Editing a minibinder against an Actinomycetota STAS domain protein

The target is a STAS domain-containing protein from Actinomycetota: MNVIESAIGGVPLVVVEGDLDYSSKQEARDAVGEIFQGPFPPTSLLFDLTDCTFLDSGGLGVLLYALAQLPDHGWLGIIGASAGTNRVLTYTGFLDHERVRFFSSRSDAAATLAREKKLLQTRDRERMK

The starting minibinder, our first parent, is: PPFDEPGMSESEKRKRRAVQIIARLKFKVFILKDIFKNDPEIQKILDRIDDELDELVRAIEAA

Predicted starting complex, target first:
């Protein structure tokens, strides 16, 4: 299992390759901990699970840990994943949480975030008039 | 049944289903922790429950 850190639209991205389960979760949890212990803790975070091959209750624990670190106005985004992984996230109710967002791909996430920034800029201009 | 894979024994299927049920319970514990975020005694109890759910998964997988 590999954990790779990156960003999309200024939002930090944790990329998970391989199993995210009870036996492999510690590397992903440590990566999240380092992100929030840094000098600029984020308000939102993305997990790319596209290449995540298996997710169980241990892996869900990592996602819940990340969600708990985020402020109430922030969100956790999930990119991907396999049909099996999405079934777990759906069955548990995780994807129905009001601060959880789903994106079908990195491109989808990037496009969505860009549209939201543009809409916010438009509202700011309207409020100044 | 959800989450089954081809070639799994009946014992493996039961264990897989049980672990996925526990994943759902861990999510419900998380929701309760959010509801009671300002109550340290309830947080302590919920943390113990979450730890016991992890221990339960280990026991199921070892059975």
């Amino acid at each position: 299992m590999n954990v790779i850190e990156s960003a999309i639209g200024g939002v930090p991205l944790v990329v998970v390759e391989g199993d995210l389960d009870y036996s492999s979760k510690q590397e992903a949890r440590d990566a999240v901990g380092e992100i929030f212990q840094g000098p600029f803790p984020p308000t939102s975070l993305l997990f790319d699970l596209t290449d995540c091959t298996f997710l169980d209750s241990g892996g869900l624990g990592v996602l819940l840990y990340a969600l708990a670190q985020l402020p109430d106005h922030g969100w956790l985004g999930i990119i991907g994943a396999s049909a099996g992984t999405n079934r777990v996230l759906t069955y548990t109710g995780f994807l129905d949480h009001e601060r959880v967002r789903f994106f079908s791909s990195r491109s989808d996430a990037a496009a969505t975030l860009a549209r939201e920034k543009k809409l916010l800029q438009t509202r700011d201009r309207e409020r100044m008039k | 049944p959800p989450f089954d894979e081809p070639g799994m024994s009946e014992s493996e299927k039961r264990k897989r289903r049980a672990v996925q049920i526990i994943a759902r319970l861990k999510f419900k514990v998380f929701i309760l922790k959010d509801i009671f975020k300002n109550d340290p005694e309830i947080q302590k109890i919920l943390d113990r429950i979450d730890d016991e759910l992890d221990e339960l998964v280990r026991a199921i997988e070892a059975a």

All structures and effects described here are a model's predictions and have not been verified by experiment.

The first mutant makes the binder edits V19I, R24T and F27E. Val19 grazes target Asp56 and Ser57, Arg24 lies against target Tyr91 and Thr92 and hydrogen-bonds to the Tyr91 backbone, and Phe27 contacts target Leu64, Gly93, Phe94 and His97. Predicted binding is weaker, with no reliable placement of the binder. A charge in Phe27's largely nonpolar site is a plausible cause, though the edits are not separated.

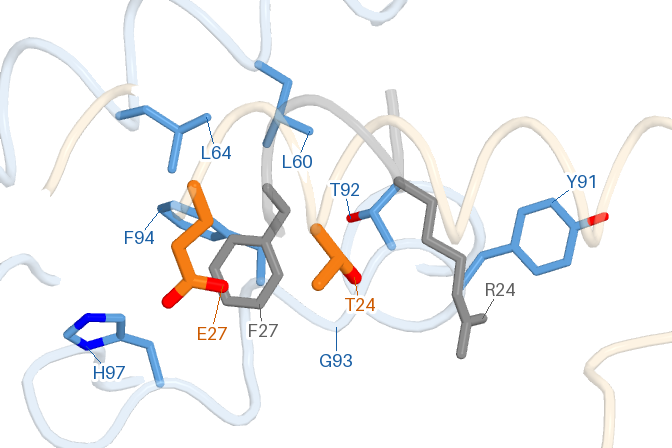
F27E and R24T near target Leu64, Tyr91 and Phe94, with old side chains gray, new ones orange and target residues blue. Each close-up shows one of several predicted models, with close polar atoms joined by dashes; a bond that most other predictions lack is treated as absent in the text.

F30Y adds a hydroxyl to a binder ring that rests on target Leu64, Leu67 and Ala68. The edit is expected to reduce affinity. The model settles on no clear complex, perhaps because this nonpolar patch accommodates a hydroxyl poorly.

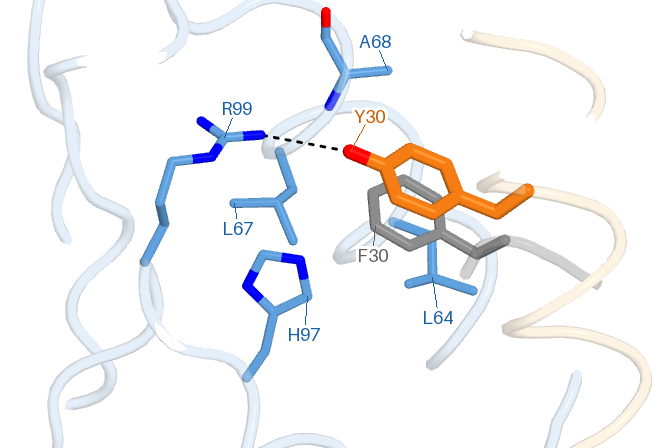
F30Y beside target Leu64, Leu67 and Ala68.

F30H offers the same patch a smaller, more polar ring. By the model, this mutant is less likely to bind, and its position is uncertain. Both replacements suggest that the patch needs hydrophobicity as well as a ring.

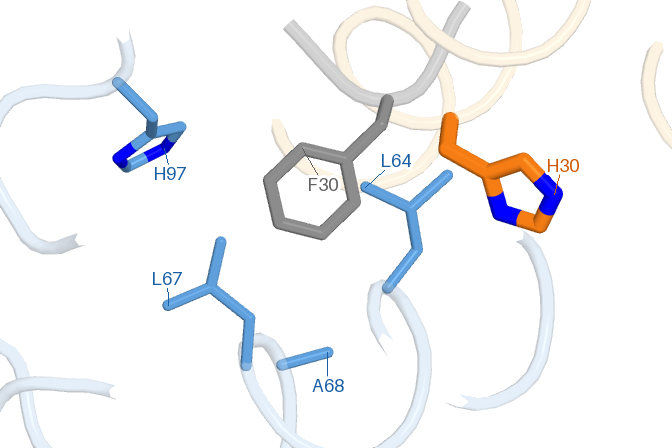
F30H beside target Leu64, Leu67 and Ala68.

K37R changes a binder loop lysine that forms a salt bridge with target Asp72. Predicted binding is about the same. Arginine keeps the bridge, so either positive side chain seems to serve, and the parent stays.

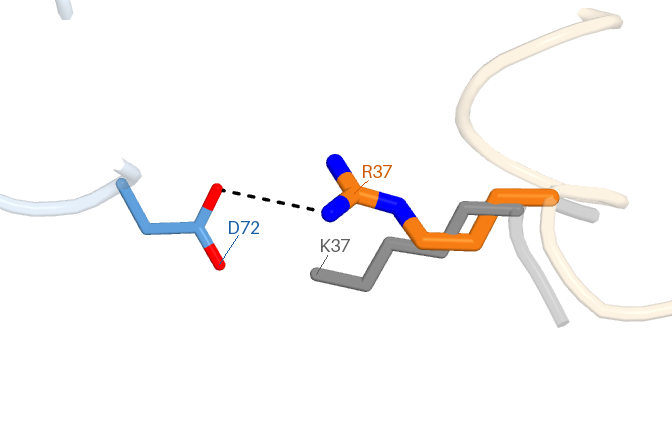
K37R with target Asp72.

R24M, K26G and E61S come together. In the binder's first helix, Arg24 contacts target Tyr91 and Thr92, and Lys26 contacts target Ser57; in its second, Glu61 sits near target Asp56. The combination is expected to reduce affinity, and no dependable complex emerges. Losing arginine's hydrogen bond or loosening the helix with glycine could be responsible.

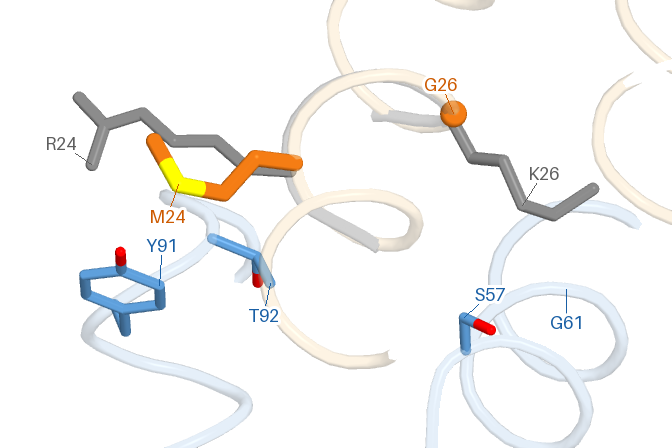
R24M and K26G with target Ser57, Tyr91 and Thr92.

I21V shortens a first-helix side chain that only brushes target Tyr91. Expected affinity is essentially unchanged. Valine is just as peripheral, and the edit is not kept.

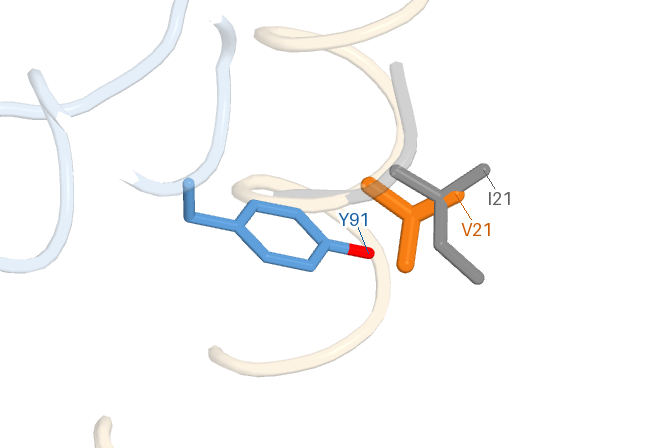
I21V near target Tyr91.

E61Y replaces the binder glutamate that lies close to the like charge of target Asp56. Predicted binding is much stronger. Tyr61 hydrogen-bonds to Asp56, probably turning a repulsion into an attraction. Elsewhere on the binder, the Pro2 backbone now hydrogen-bonds to target Arg87, Val19 settles against target Asp56, and Gln20 hydrogen-bonds to the backbone of target Leu55. This mutant becomes the parent.

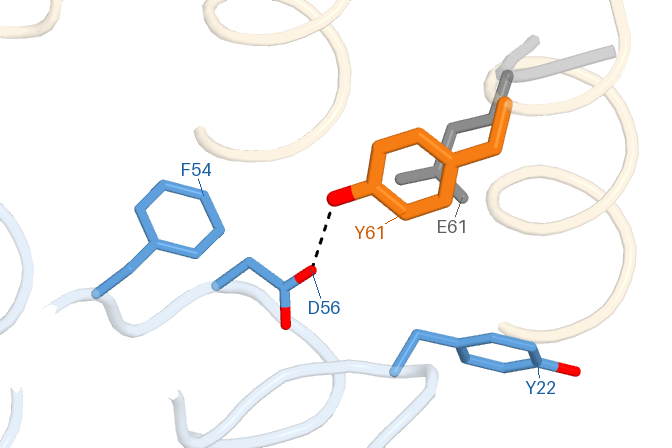
E61Y with target Tyr22, Phe54 and Asp56.

Q20W replaces the first-helix glutamine that bonds to the target's Leu55 backbone and touches its Val88. The model makes this mutant less likely to bind. Tryptophan spreads over target Phe54, Leu55, Asp56 and Val88, but the broader contact apparently does not repay the lost hydrogen bond.

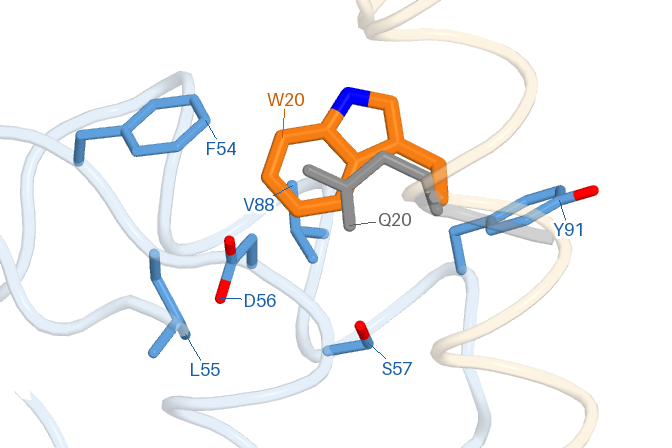
Q20W among target Phe54, Leu55, Asp56 and Val88.

The next mutant combines P2V, F3S and R24F. In the binder's opening loop, Pro2 bonds through its backbone to target Arg87 and Phe3 rests on target Val88 and Tyr91, while binder Arg24 lies along target Tyr91 and Thr92. Predicted binding weakens. Phe24 keeps those neighbors and binder Phe27 gains target Thr92, but Val2 loses the hydrogen bond and Ser3 makes no lasting contact. Release of the loop may explain the result.

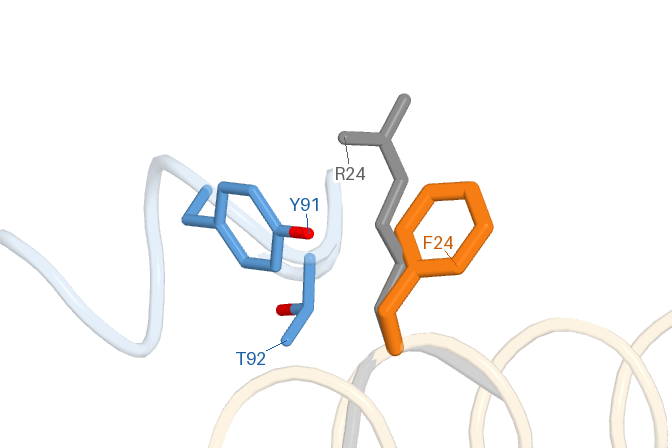
R24F against target Tyr91 and Thr92.

F3V, Q20H and K26P alter Phe3's contact with target Val88 and Tyr91, Gln20's bond to target Leu55, and Lys26's contact with target Ser57. Together they are expected to reduce affinity sharply. The binder cannot be placed reliably. Proline may distort the first helix, although the other edits could also contribute.

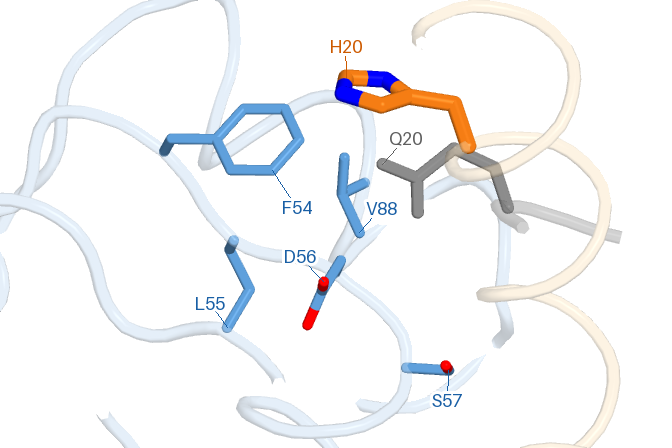
Q20H near target Leu55, Asp56 and Val88.

F27L puts leucine where the binder's ring meets target Leu64, Gly93, Phe94 and His97. Predicted binding is far weaker. Only the Gly93 contact survives, suggesting that a hydrophobic side chain also needs enough breadth to span this site.

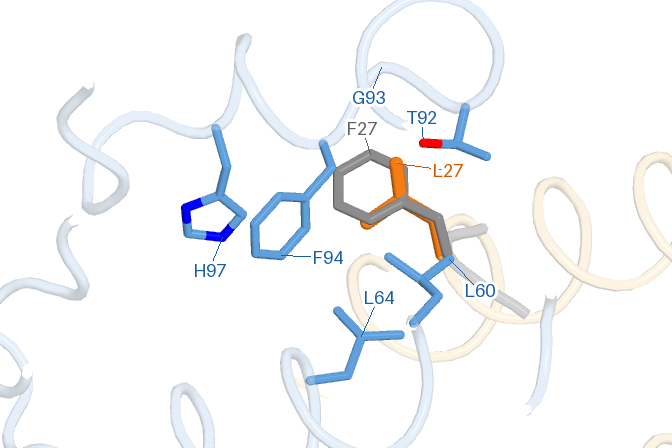
F27L with target Leu64, Gly93, Phe94 and His97.

F27E, now on its own, swaps the same ring for a carboxylate. By the model, the mutant is far less likely to bind, and no convincing complex forms. Glutamate probably gives up the ring's packing and is also costly to shield from water.

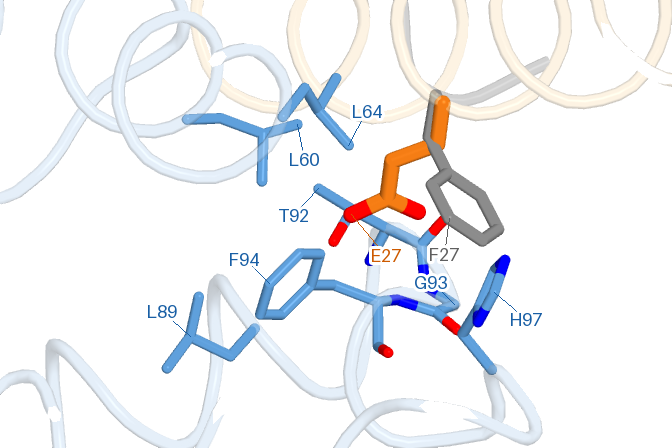
F27E laid onto the parent's pose, near target Leu64, Phe94 and His97.

P2Q changes the binder proline whose backbone bonds to target Arg87. Expected affinity holds steady. The bond persists, as suits an interaction made by the main chain, and the parent is retained.

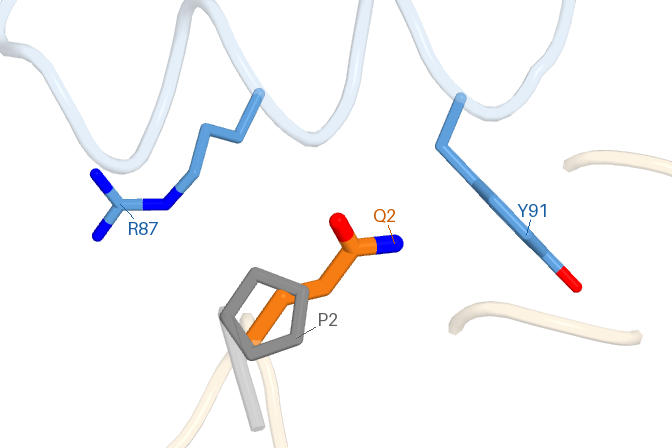
P2Q with target Arg87 and Tyr91.

D34E lengthens a first-helix aspartate that has no consistent target contact in the parent. The edit is expected to enhance affinity. Glu34 lies against target His97, hydrogen-bonds to it and forms a salt bridge with target Arg99, while binder Gln20 gains contact with target Asp56. The extra methylene likely brings the same charge within reach of partners. This mutant is the new parent.

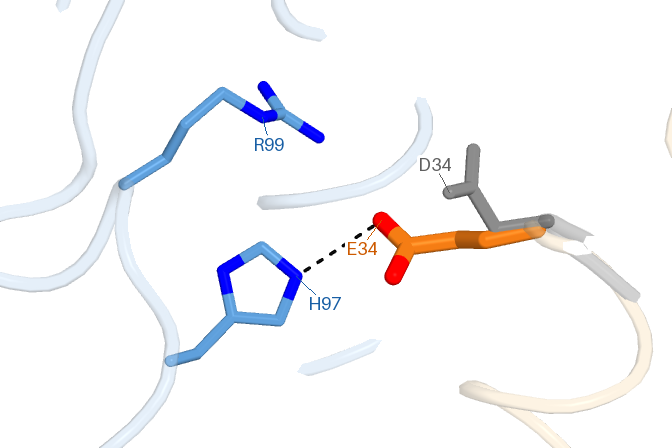
D34E with target His97 and Arg99.

P2L returns to the proline bonded to target Arg87. Predicted binding scarcely moves. Leucine keeps the backbone bond and also leans on Arg87, with no evident benefit, so proline stays.

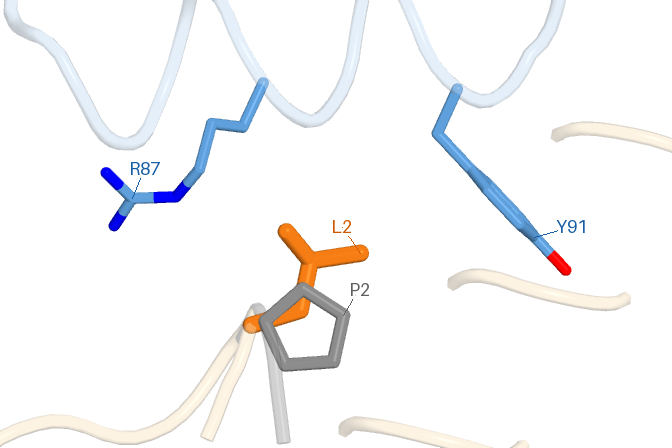
P2L with target Arg87 and Tyr91.

E5K, F30N and I31V are tried together. Binder Glu5 skims target Thr53 and Phe54, Phe30 covers target Leu64, Leu67 and Ala68, and Ile31 just reaches target His97. Predicted binding is much weaker, with no trustworthy arrangement of the chains. A poor fit for polar asparagine would agree with the other edits at position 30, but its effect is not isolated.

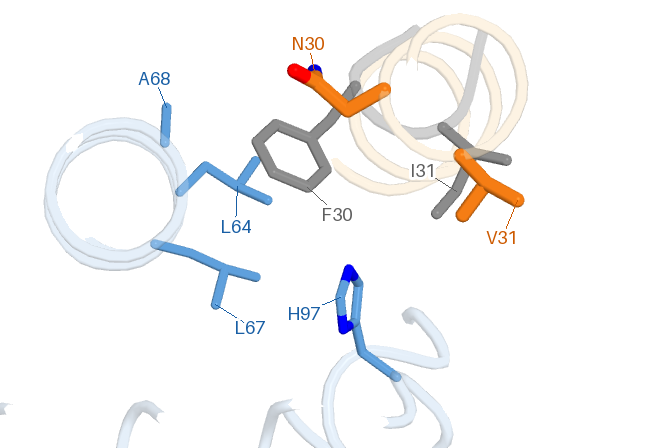
F30N and I31V near target Leu64, Leu67, Ala68 and His97.

R17W, I21V and I35R all fall in the binder's first helix, where Arg17 and Ile35 have no stable target contact and Ile21 grazes target Tyr91. The model finds this mutant more likely to bind. The new residues engage the target no more than the old, so the contacts do not explain the gain. All three edits pass into the parent.

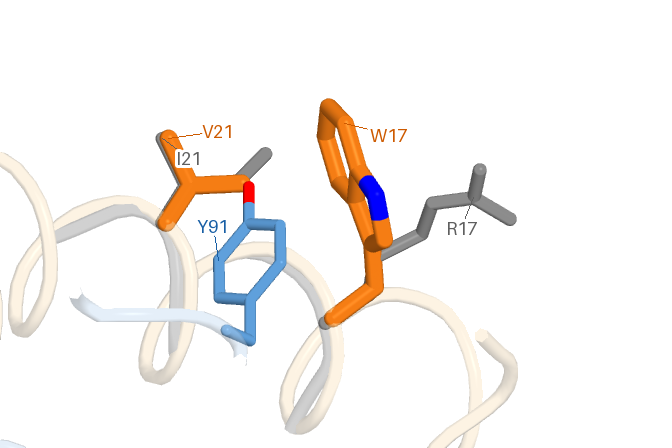
I21V and R17W with target Tyr91.

E55D shortens a second-helix glutamate with no lasting target contact. Expected affinity is about the same. Aspartate also stays out of the interface, and the edit is not carried forward.

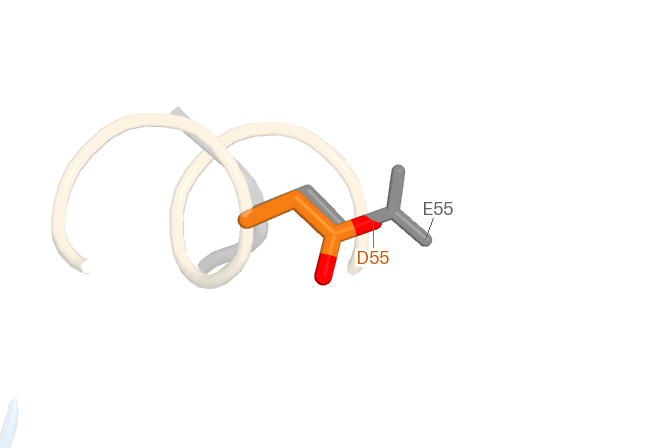
E55D, with no target residue close enough to draw.

The best design carries R17W, I21V, D34E, I35R and E61Y, and its predicted binding is far stronger than that of the start: PPFDEPGMSESEKRKRWAVQVIARLKFKVFILKERFKNDPEIQKILDRIDDELDELVRAIYAA

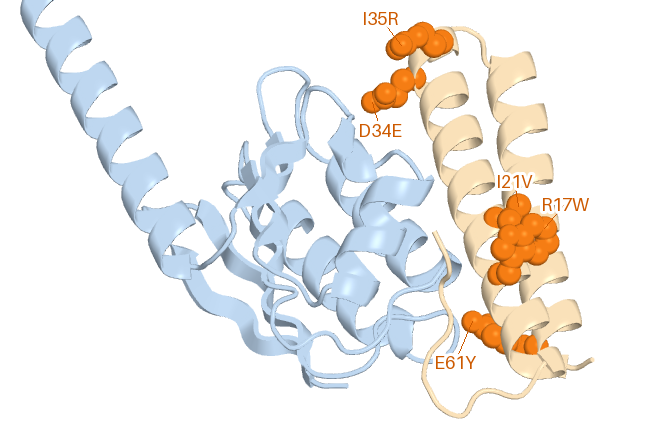
The final complex, with the target pale blue, the binder pale orange and side chains that differ from the start as orange spheres.

For this target, the predictions favor a binder helix with phenylalanine at positions 27 and 30, the first spanning target Leu64, Gly93, Phe94 and His97 and the second covering target Leu64, Leu67 and Ala68. Around this core they favor well-matched polar groups on the binder: Tyr61 to hydrogen-bond with target Asp56, Gln20 to meet the backbone of target Leu55, Glu34 to reach target His97 and Arg99, and lysine or arginine at position 37 to pair with target Asp72.

Binder Phe3 and Arg24, both against target Tyr91, seem worth keeping, as does a helix free of glycine or proline at position 26, though this evidence comes only from combined edits. Binder position 2 accepts proline, glutamine or leucine. The predictions argue against a negative charge facing target Asp56, tryptophan at binder position 20, a smaller or charged side chain at 27, and added polarity at 30.